# Swaps in a nanobody against a DUF3102 domain-containing protein

## The starting design and how it sits

The target is a DUF3102 domain-containing protein from Hyphomicrobiales, and the sequence used here may be a single domain of it.

Target sequence: MQLAAESIIEVGRELIEQQASLGRGSFLAWIEAEFSMSQRTAYNFMAVHKKFGNKVATVASLPPTALYALAAPSTPDSIREELVAKMATSWQTASPRRPLSPLAAQSERYSE

The binder is a nanobody, a single antibody domain of 120 residues that usually meets its target through three loops, CDR1, CDR2 and CDR3.

Starting design: QVQLVESGGGLVQAGGSLRLSCAASGSTFEPYTMGWYRQAPGKQREVVATSKSPSSTFYADSVKGRFTISRDNDKNTVDLQMNNLKPEDTADYYCRAYIFTSSGRLYSYWGQGTQVTVSS

The predicted pose of the binder on its target:
Amino acid sequence: MQLAAESIIEVGRELIEQQASLGRGSFLAWIEAEFSMSQRTAYNFMAVHKKFGNKVATVASLPPTALYALAAPSTPDSIREELVAKMATSWQTASPRRPLSPLAAQSERYSE
Amino acid sequence: QVQLVESGGGLVQAGGSLRLSCAASGSTFEPYTMGWYRQAPGKQREVVATSKSPSSTFYADSVKGRFTISRDNDKNTVDLQMNNLKPEDTADYYCRAYIFTSSGRLYSYWGQGTQVTVSS
Repeated sequence: MQLAAESIIEVGRELIEQQASLGRGSFLAWIEAEFSMSQRTAYNFMAVHKKFGNKVATVASLPPTALYALAAPSTPDSIREELVAKMATSWQTASPRRPLSPLAAQSERYSE
Repeated sequence: QVQLVESGGGLVQAGGSLRLSCAASGSTFEPYTMGWYRQAPGKQREVVATSKSPSSTFYADSVKGRFTISRDNDKNTVDLQMNNLKPEDTADYYCRAYIFTSSGRLYSYWGQGTQVTVSS
């Protein structure tokens, strides 16, 4: 079973590859028809793959919204690294800790 | 778990036709999007055609009008009829079954592939 982060990274890789193969118009038609995916969601997935494609284990426990924020082109690399470390420590749901408001929304896969 | 087995590949002359078949076992593939992808040597794997349902299909521009995907949910098969084949269609062809959930989780299975070679 793939975790949500792994699926996003894998789909992101495929989106990048098929965008190169299909050209823009066919690519947008394909993502809408076959994935029921908005252009924004597709670009979020692609960005996550670009930033975390070789770091799957490191980000595997992060919820999708955190992945999108950390992968955004506007997020500097140093800030991304700092936030990944803090978020992985602060929102790990396998052992409940101090409350963290927004990251707990995706914890259902790791909650107890 | 879905297992996919492709068949029907081979050597064909340009202008010829070939029918690829993919059989699924282990469970019904009706809820999955079924697709055919191909990979030529030295190139990345590319989508050829997909079928989300019997009436919902996608074709890459390079094969539109020449290839037809059809699925039979009763037999758990998806076929690719390839007409007017060109040397550029030479590749390993892979069957894929996938379902993409609203939570961003992908469940995906690939066949082992069948080789199609189109000689001029």

Residues are numbered sequentially along each chain, not by an antibody scheme. The structures and the outcomes below are all computed, and no experiment has yet checked any of them.

The modelling does not settle on a reliable placement for the starting design, so its contacts cannot be read residue by residue. Each design below is made from the best design so far and compared with it.

## T33H

This design changes one CDR1 residue of the binder, threonine 33, to histidine. It scores about level with the starting design, which remains the best design so far. Histidine is larger than threonine and brings an aromatic ring, but neither version is placed reliably on the target. The contacts therefore cannot say why the swap makes so little difference.

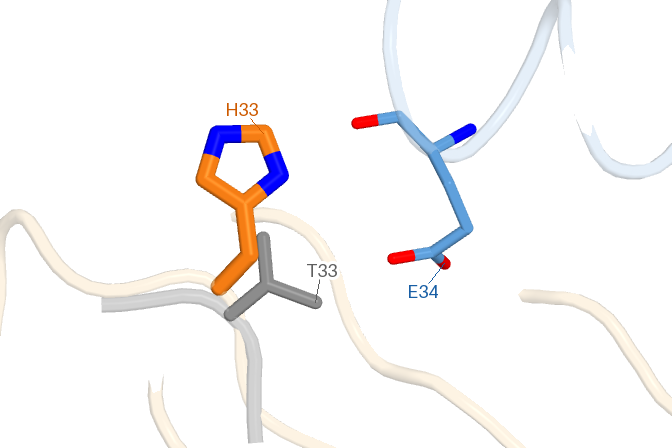
Close-up of T33H near target residue E34, with the old side chain in gray, the new one in orange and the target's residues in blue. Throughout, dashed lines are the polar contacts of just the one model drawn; the discussion ignores those that don't recur across predictions.

## F100L

Here the swap is in CDR3, where the binder's phenylalanine 100 becomes leucine. The design comes out ahead in the prediction and becomes the best design so far. F100 has no dependable contacts to compare with, while L100 makes light contact with target residues M37 and F45. Leucine is smaller than phenylalanine but still hydrophobic, which suits these two hydrophobic neighbors. Such slight contact hardly accounts for the gain, and the reason stays open.

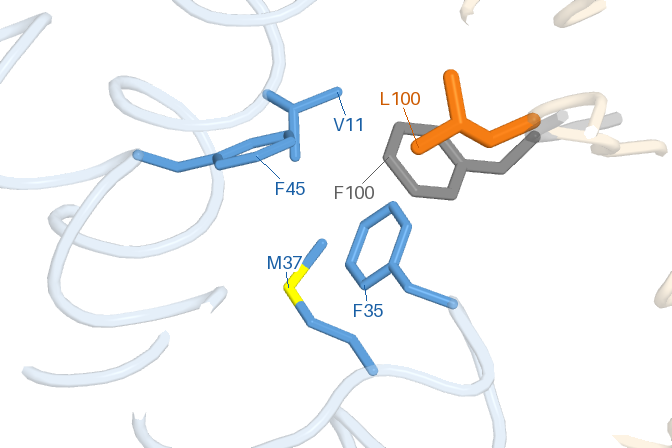
Close-up of F100L, with target residues V11, F35, M37 and F45 drawn.

## F58Y + L106P + Y107V

Three binder residues change together: F58 in CDR2 becomes tyrosine, and in CDR3 L106 becomes proline and Y107 becomes valine. The design scores below the best design so far, which is kept. Before the swaps, F58 packs against the target's L22, S26, A29 and W30, L106 packs against E10 and V11, and Y107 lightly meets M1. Afterwards none of the three has a reliable placement. Proline restricts the backbone, so it may disturb the CDR3 loop, but the three swaps are not separated and none can be singled out.

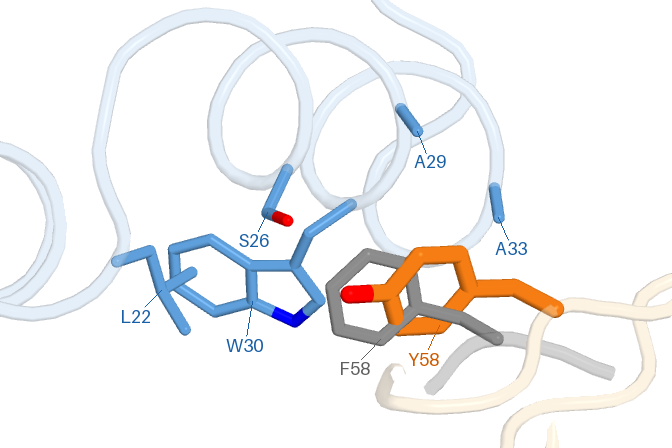
Close-up of F58Y, with target residues L22, S26, A29, W30 and A33 drawn.

## S56K + Y98R

This design puts two positive charges on the binder, lysine for S56 in CDR2 and arginine for Y98 in CDR3. It is predicted to bind more tightly than the best design so far and takes its place. Y98 packs against the target's E34 and F35. R98 keeps that packing and adds salt bridges to E14 and E34, while K56, where serine had no steady contact, lightly meets A33. There are losses too: T33 no longer packs against E34, K52 loses a hydrogen bond to S36, and R105 no longer packs against M1. The likely benefit is positive charge set against target glutamates, though the pair is tested only together.

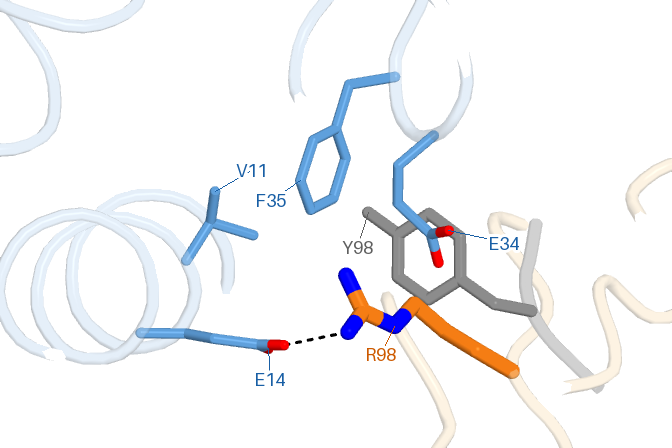
Close-up of Y98R, with target residues V11, E14, E34 and F35 drawn.

## T50A + F58Y + R98E

Two CDR2 residues and one CDR3 residue of the binder change here: T50 to alanine, F58 to tyrosine and R98 to glutamate. The design falls far below the best design so far, which stands. Beforehand, T50 lightly touches the target's W30 and E34, F58 packs against S26, A29 and W30, and R98 holds its salt bridges to E14 and E34. With the swaps, all three residues lose their reliable placement. Glutamate at 98 would put negative charge where the target is already negative, so repulsion is a plausible contributor. The other two swaps may matter as well.

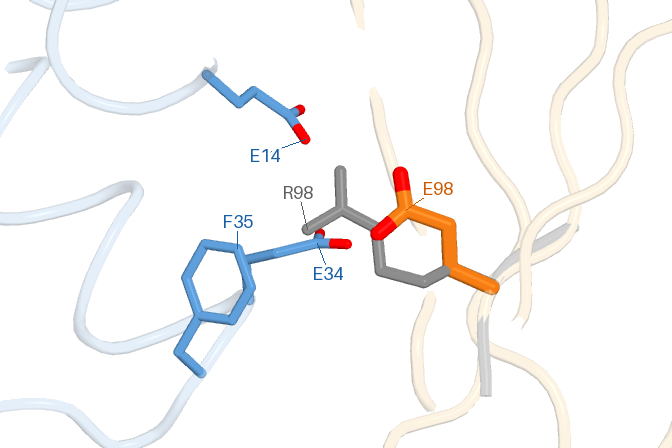
Close-up of R98E, the variant laid onto the earlier design's pose, with target residues E14, E34 and F35 drawn.

## T50H

Now T50 in the binder's CDR2 changes alone, to histidine. The design comes out behind in the prediction, and the best design so far keeps threonine. T50 makes only light contact with the target's W30 and E34. H50 appears to do more, packing against A33 and E34 and forming a hydrogen bond to E34, although the touch on W30 is gone. The listed contacts do not explain the lower score. They do show that a residue can gain contacts while the design as a whole loses ground.

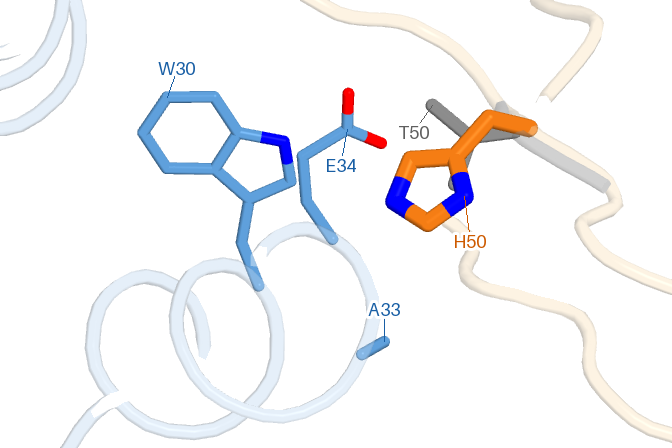
Close-up of T50H, with target residues W30, A33 and E34 drawn.

## T33S

In CDR1, the binder's T33 becomes serine, which amounts to removing one methyl group. The design scores above the best design so far and replaces it. T33 only brushes the target's E34, whereas S33 forms a hydrogen bond to it. Elsewhere, K56 gains a hydrogen bond to S36. Both side chains carry a hydroxyl, so the smaller size of serine may be what lets it meet the glutamate more favorably.

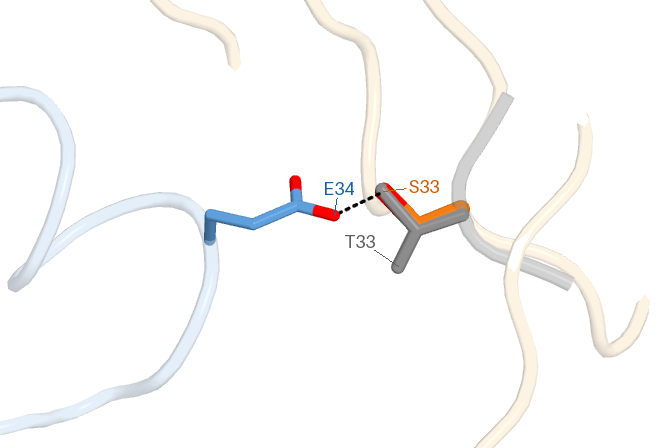
Close-up of T33S, with target residue E34 drawn.

## E30S + T57I + R105Y

One residue changes in each of the binder's three loops: E30 in CDR1 to serine, T57 in CDR2 to isoleucine, and R105 in CDR3 to tyrosine. Together they give a design that is predicted to bind more tightly, and all three are carried forward. R105 forms a salt bridge with the target's E6; Y105 gives that up and packs against A4 and E6. Residue 30 has no steady contact before or after, and residue 57 lightly touches A33 in both versions.

Other parts of the interface shift as well. Y32 now packs against M1 and its side chain hydrogen-bonds to the backbone of E34, while T50 packs against E34. In exchange, K56 loses its hydrogen bond to S36, the backbone of D61 loses one to S26, and L100 no longer packs against L3. Aromatic packing at 105 may make up for the lost charge pairing, but the gain belongs to the trio.

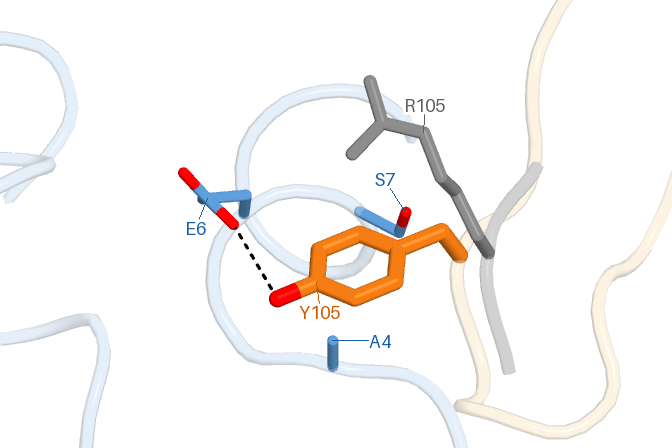
Close-up of R105Y, with target residues A4, E6 and S7 drawn.

## Y105F

This swap takes the hydroxyl off the binder's Y105 in CDR3 and leaves the aromatic ring. The prediction shows no real difference, so tyrosine stays in the best design so far. Y105 and F105 both pack against the target's A4 and E6. The ring is probably what counts in this contact, and the hydroxyl seems dispensable.

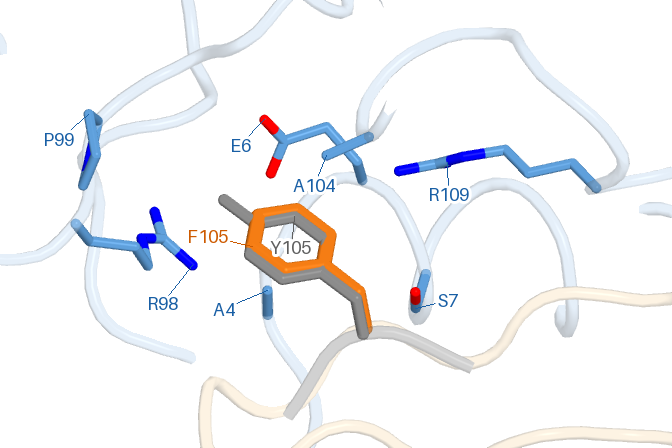
Close-up of Y105F, the old binder laid onto the new pose, with A4, E6 and S7 among the target residues drawn.

## T50H + F58L

Histidine at T50 is tried again, this time with leucine at F58; both positions are in the binder's CDR2. The design scores far below the best design so far, which is unchanged. H50 packs against the target's E34, as T50 does, and adds a hydrogen bond to it. F58 packs against L22, S26, A29 and W30, while L58 reaches A29, W30 and A33 and misses the first two. In addition, S33 loses its hydrogen bond to E34, the backbone of R45 loses one to Q18, and the Y32 side chain moves its hydrogen bond from the backbone of E34 to that of F35. Leucine lacks the flat ring of phenylalanine and may fill this patch less well, but the two swaps are not separated here.

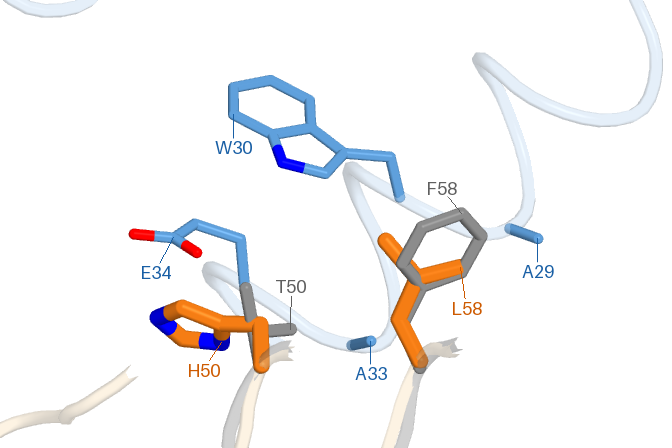
Close-up of T50H and F58L, the old binder laid onto the new pose, with target residues A29, W30, A33 and E34 drawn.

## R96H

At the start of CDR3, the binder's R96 becomes histidine. The score barely moves, and arginine is retained. R96 forms a salt bridge with the target's E14, and H96 has no steady contact. T50 also stops packing against E34, but L106 now packs against L3 and S108 forms a hydrogen bond to E14. Since R98 still pairs with E14, the charge at 96 may be partly redundant.

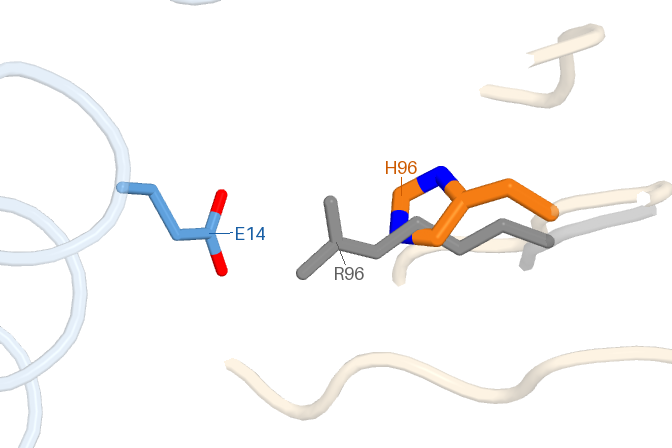
Close-up of R96H, with target residue E14 drawn.

## K52Q

In CDR2, the binder's K52 becomes glutamine, which is polar but uncharged. The design ranks level with the best design so far, which keeps its lysine. K52 has a hydrogen bond to the target's S36, while Q52 makes only light contact with A33, E34 and S36. At the same time K56 picks up a hydrogen bond to S36, which may offset the loss.

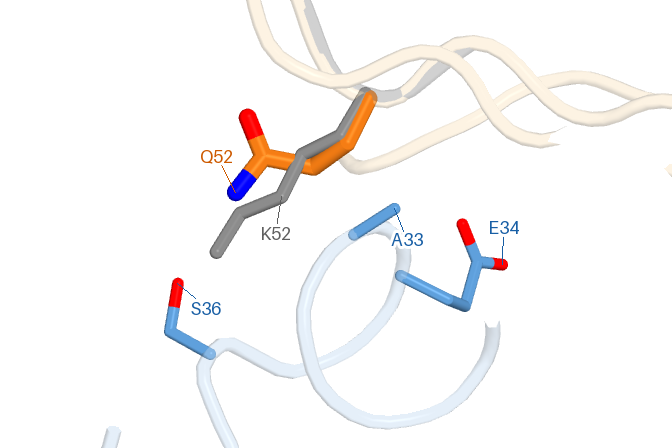
Close-up of K52Q, the old binder laid onto the new pose, with target residues A33, E34 and S36 drawn.

## S33T + S55D + K56S

Three binder residues change: S33 in CDR1 returns to threonine, and in CDR2 S55 becomes aspartate and K56 becomes serine. The design is predicted to bind much more weakly, and none of the swaps is kept. S33 has a hydrogen bond to the target's E34, and T33 only grazes that residue. K56 forms a salt bridge with E32 and packs against A33; S56 keeps just a light touch on A33. Position 55 has no steady contact either way. Y32 also loses both its packing against M1 and its hydrogen bond to the backbone of E34, and T50 no longer packs against E34. Losing a positive charge beside glutamates while adding a negative one probably hurts, though the share of each swap is unknown.

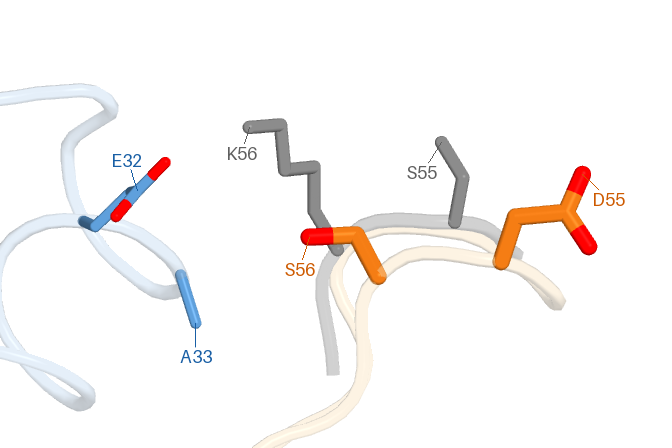
Close-up of S55D and K56S, with target residues E32 and A33 drawn.

## G104S + L106M

Two CDR3 residues of the binder change, G104 to serine and L106 to methionine. The result is a tie with the best design so far, which is left as it is. Position 104 keeps its backbone-to-backbone hydrogen bond with the target's A4, and the new serine side chain adds a hydrogen bond to the backbone of Q2 and packs against L3. The backbone of residue 106 keeps its hydrogen bond to S7, and M106 also packs against M1, L3 and F35. These extra contacts bring no predicted gain, and the contact list does not show why.

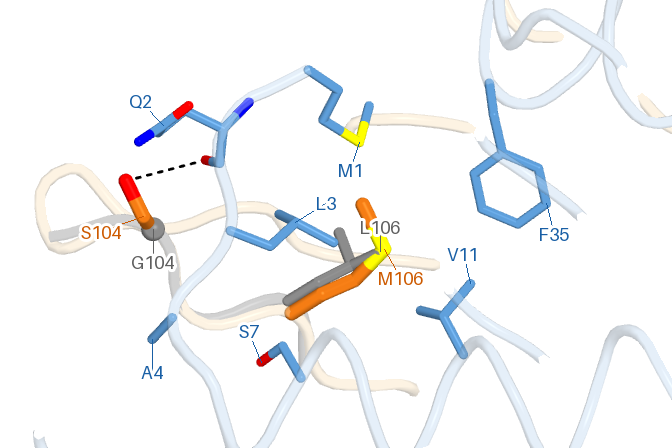
Close-up of G104S and L106M, with M1, Q2, L3, S7 and F35 among the target residues drawn.

## S30R

The binder's S30, in CDR1, becomes arginine, a long and positively charged residue. The score is essentially unchanged, and serine stays. Neither S30 nor R30 has a steady contact with the target. This position probably sits too far from the interface for its side chain to matter much.

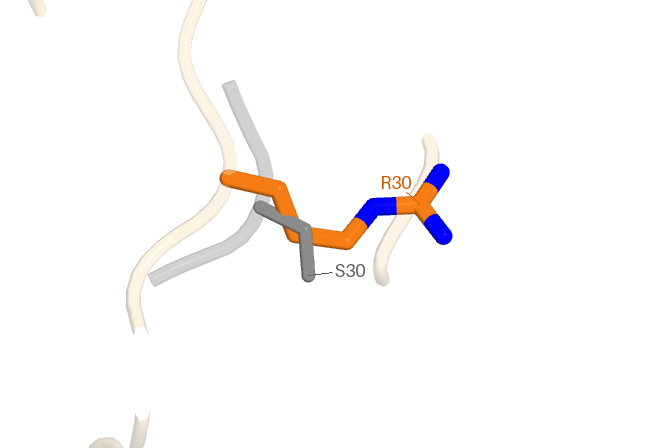
Close-up of S30R, the old binder laid onto the new pose, with no target residue close enough to be drawn.

## F58Q + R98Y

This design replaces F58 in the binder's CDR2 with glutamine and returns R98 in CDR3 to tyrosine. It comes out far behind in the prediction, and the best design so far keeps both of its residues. F58 packs against the target's L22, S26, A29 and W30, and R98 combines salt bridges to E14 and E34 with packing against E34 and F35. Neither replacement has a reliable placement. The pair gives up a hydrophobic ring and a positive charge at once, and either loss could weaken the predicted binding.

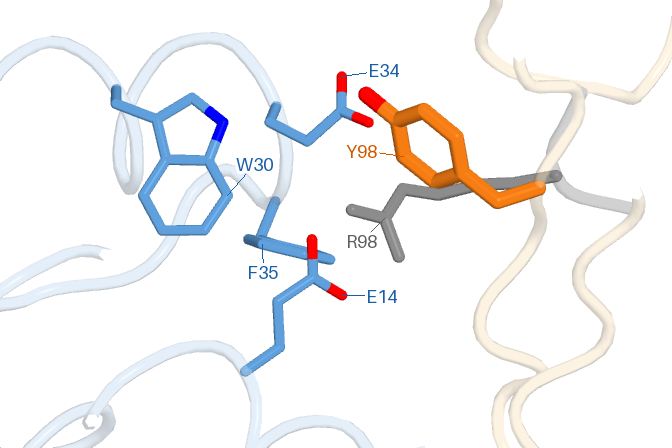
Close-up of R98Y, the variant laid onto the earlier design's pose, with target residues E14, W30, E34 and F35 drawn.

## R98F

Here R98 in the binder's CDR3 changes alone, to phenylalanine. The design scores below the best design so far, and arginine is kept. F98 still packs against the target's E34 and F35, but the salt bridges to E14 and E34 are gone. Y32 loses its packing against M1 and its hydrogen bond to the backbone of E34, while the backbone of G104 gains a hydrogen bond to S7. Because packing at 98 survives and charge does not, the charge itself is the likely reason arginine is favored.

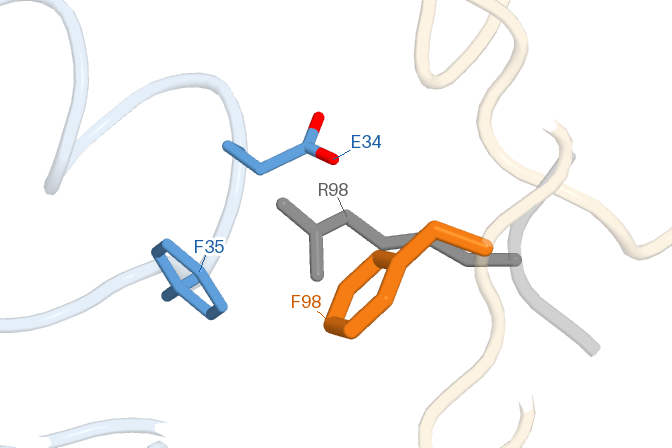
Close-up of R98F, the old binder laid onto the new pose, with target residues E34 and F35 drawn.

## The best design

The best design overall is the one reached with E30S + T57I + R105Y, which also carries F100L, S56K, Y98R and T33S. It scores far above the starting design, and its modelled placement on the target is now a confident one.

Best design: QVQLVESGGGLVQAGGSLRLSCAASGSTFSPYSMGWYRQAPGKQREVVATSKSPSKIFYADSVKGRFTISRDNDKNTVDLQMNNLKPEDTADYYCRARILTSSGYLYSYWGQGTQVTVSS

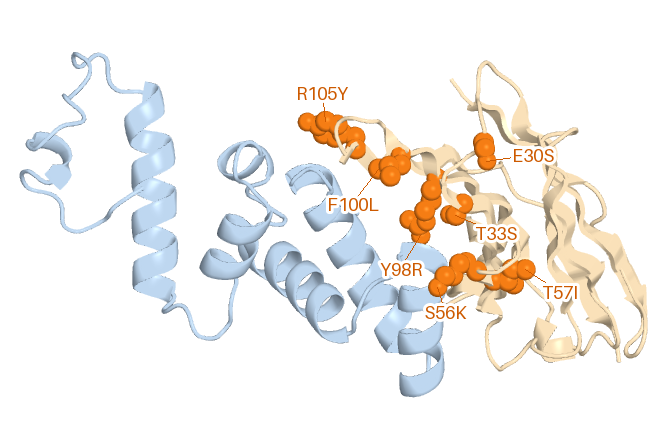
The whole complex, with the target in pale blue, the binder in pale orange and the side chains that differ from the starting design as orange spheres.

## What this target wants from a binder

The modelled site offers a cluster of glutamates beside a small hydrophobic patch, and the predictions favor a binder that answers both. Position 98 matters most clearly. Arginine there pairs with the target's E14 and E34, phenylalanine alone scores lower, and glutamate and tyrosine both appear in designs that fall far behind, though alongside other swaps. Lysine at 56, which pairs with E32, fits the same pattern, but it is never tested by itself. Negative charge facing these glutamates is best avoided.

At position 58, the predictions favor phenylalanine against L22, S26, A29 and W30. Tyrosine, leucine and glutamine all occur in losing designs, always with other swaps, so the preference is consistent but not isolated. Position 33 favors a small hydroxyl residue, with serine ahead of threonine beside E34. Threonine is the safer choice at 50, since histidine alone lowers the score despite its added contacts.

Position 105 appears to want an aromatic ring near A4 and E6, with or without a hydroxyl, and leucine is preferred to phenylalanine at 100. Other positions are more forgiving: 96 accepts histidine, 52 accepts glutamine, 30 accepts arginine, and 104 and 106 together accept serine and methionine. Proline at 106 is a risk, having appeared only in a losing set. Counting contacts is not enough, because several swaps add them without any predicted benefit.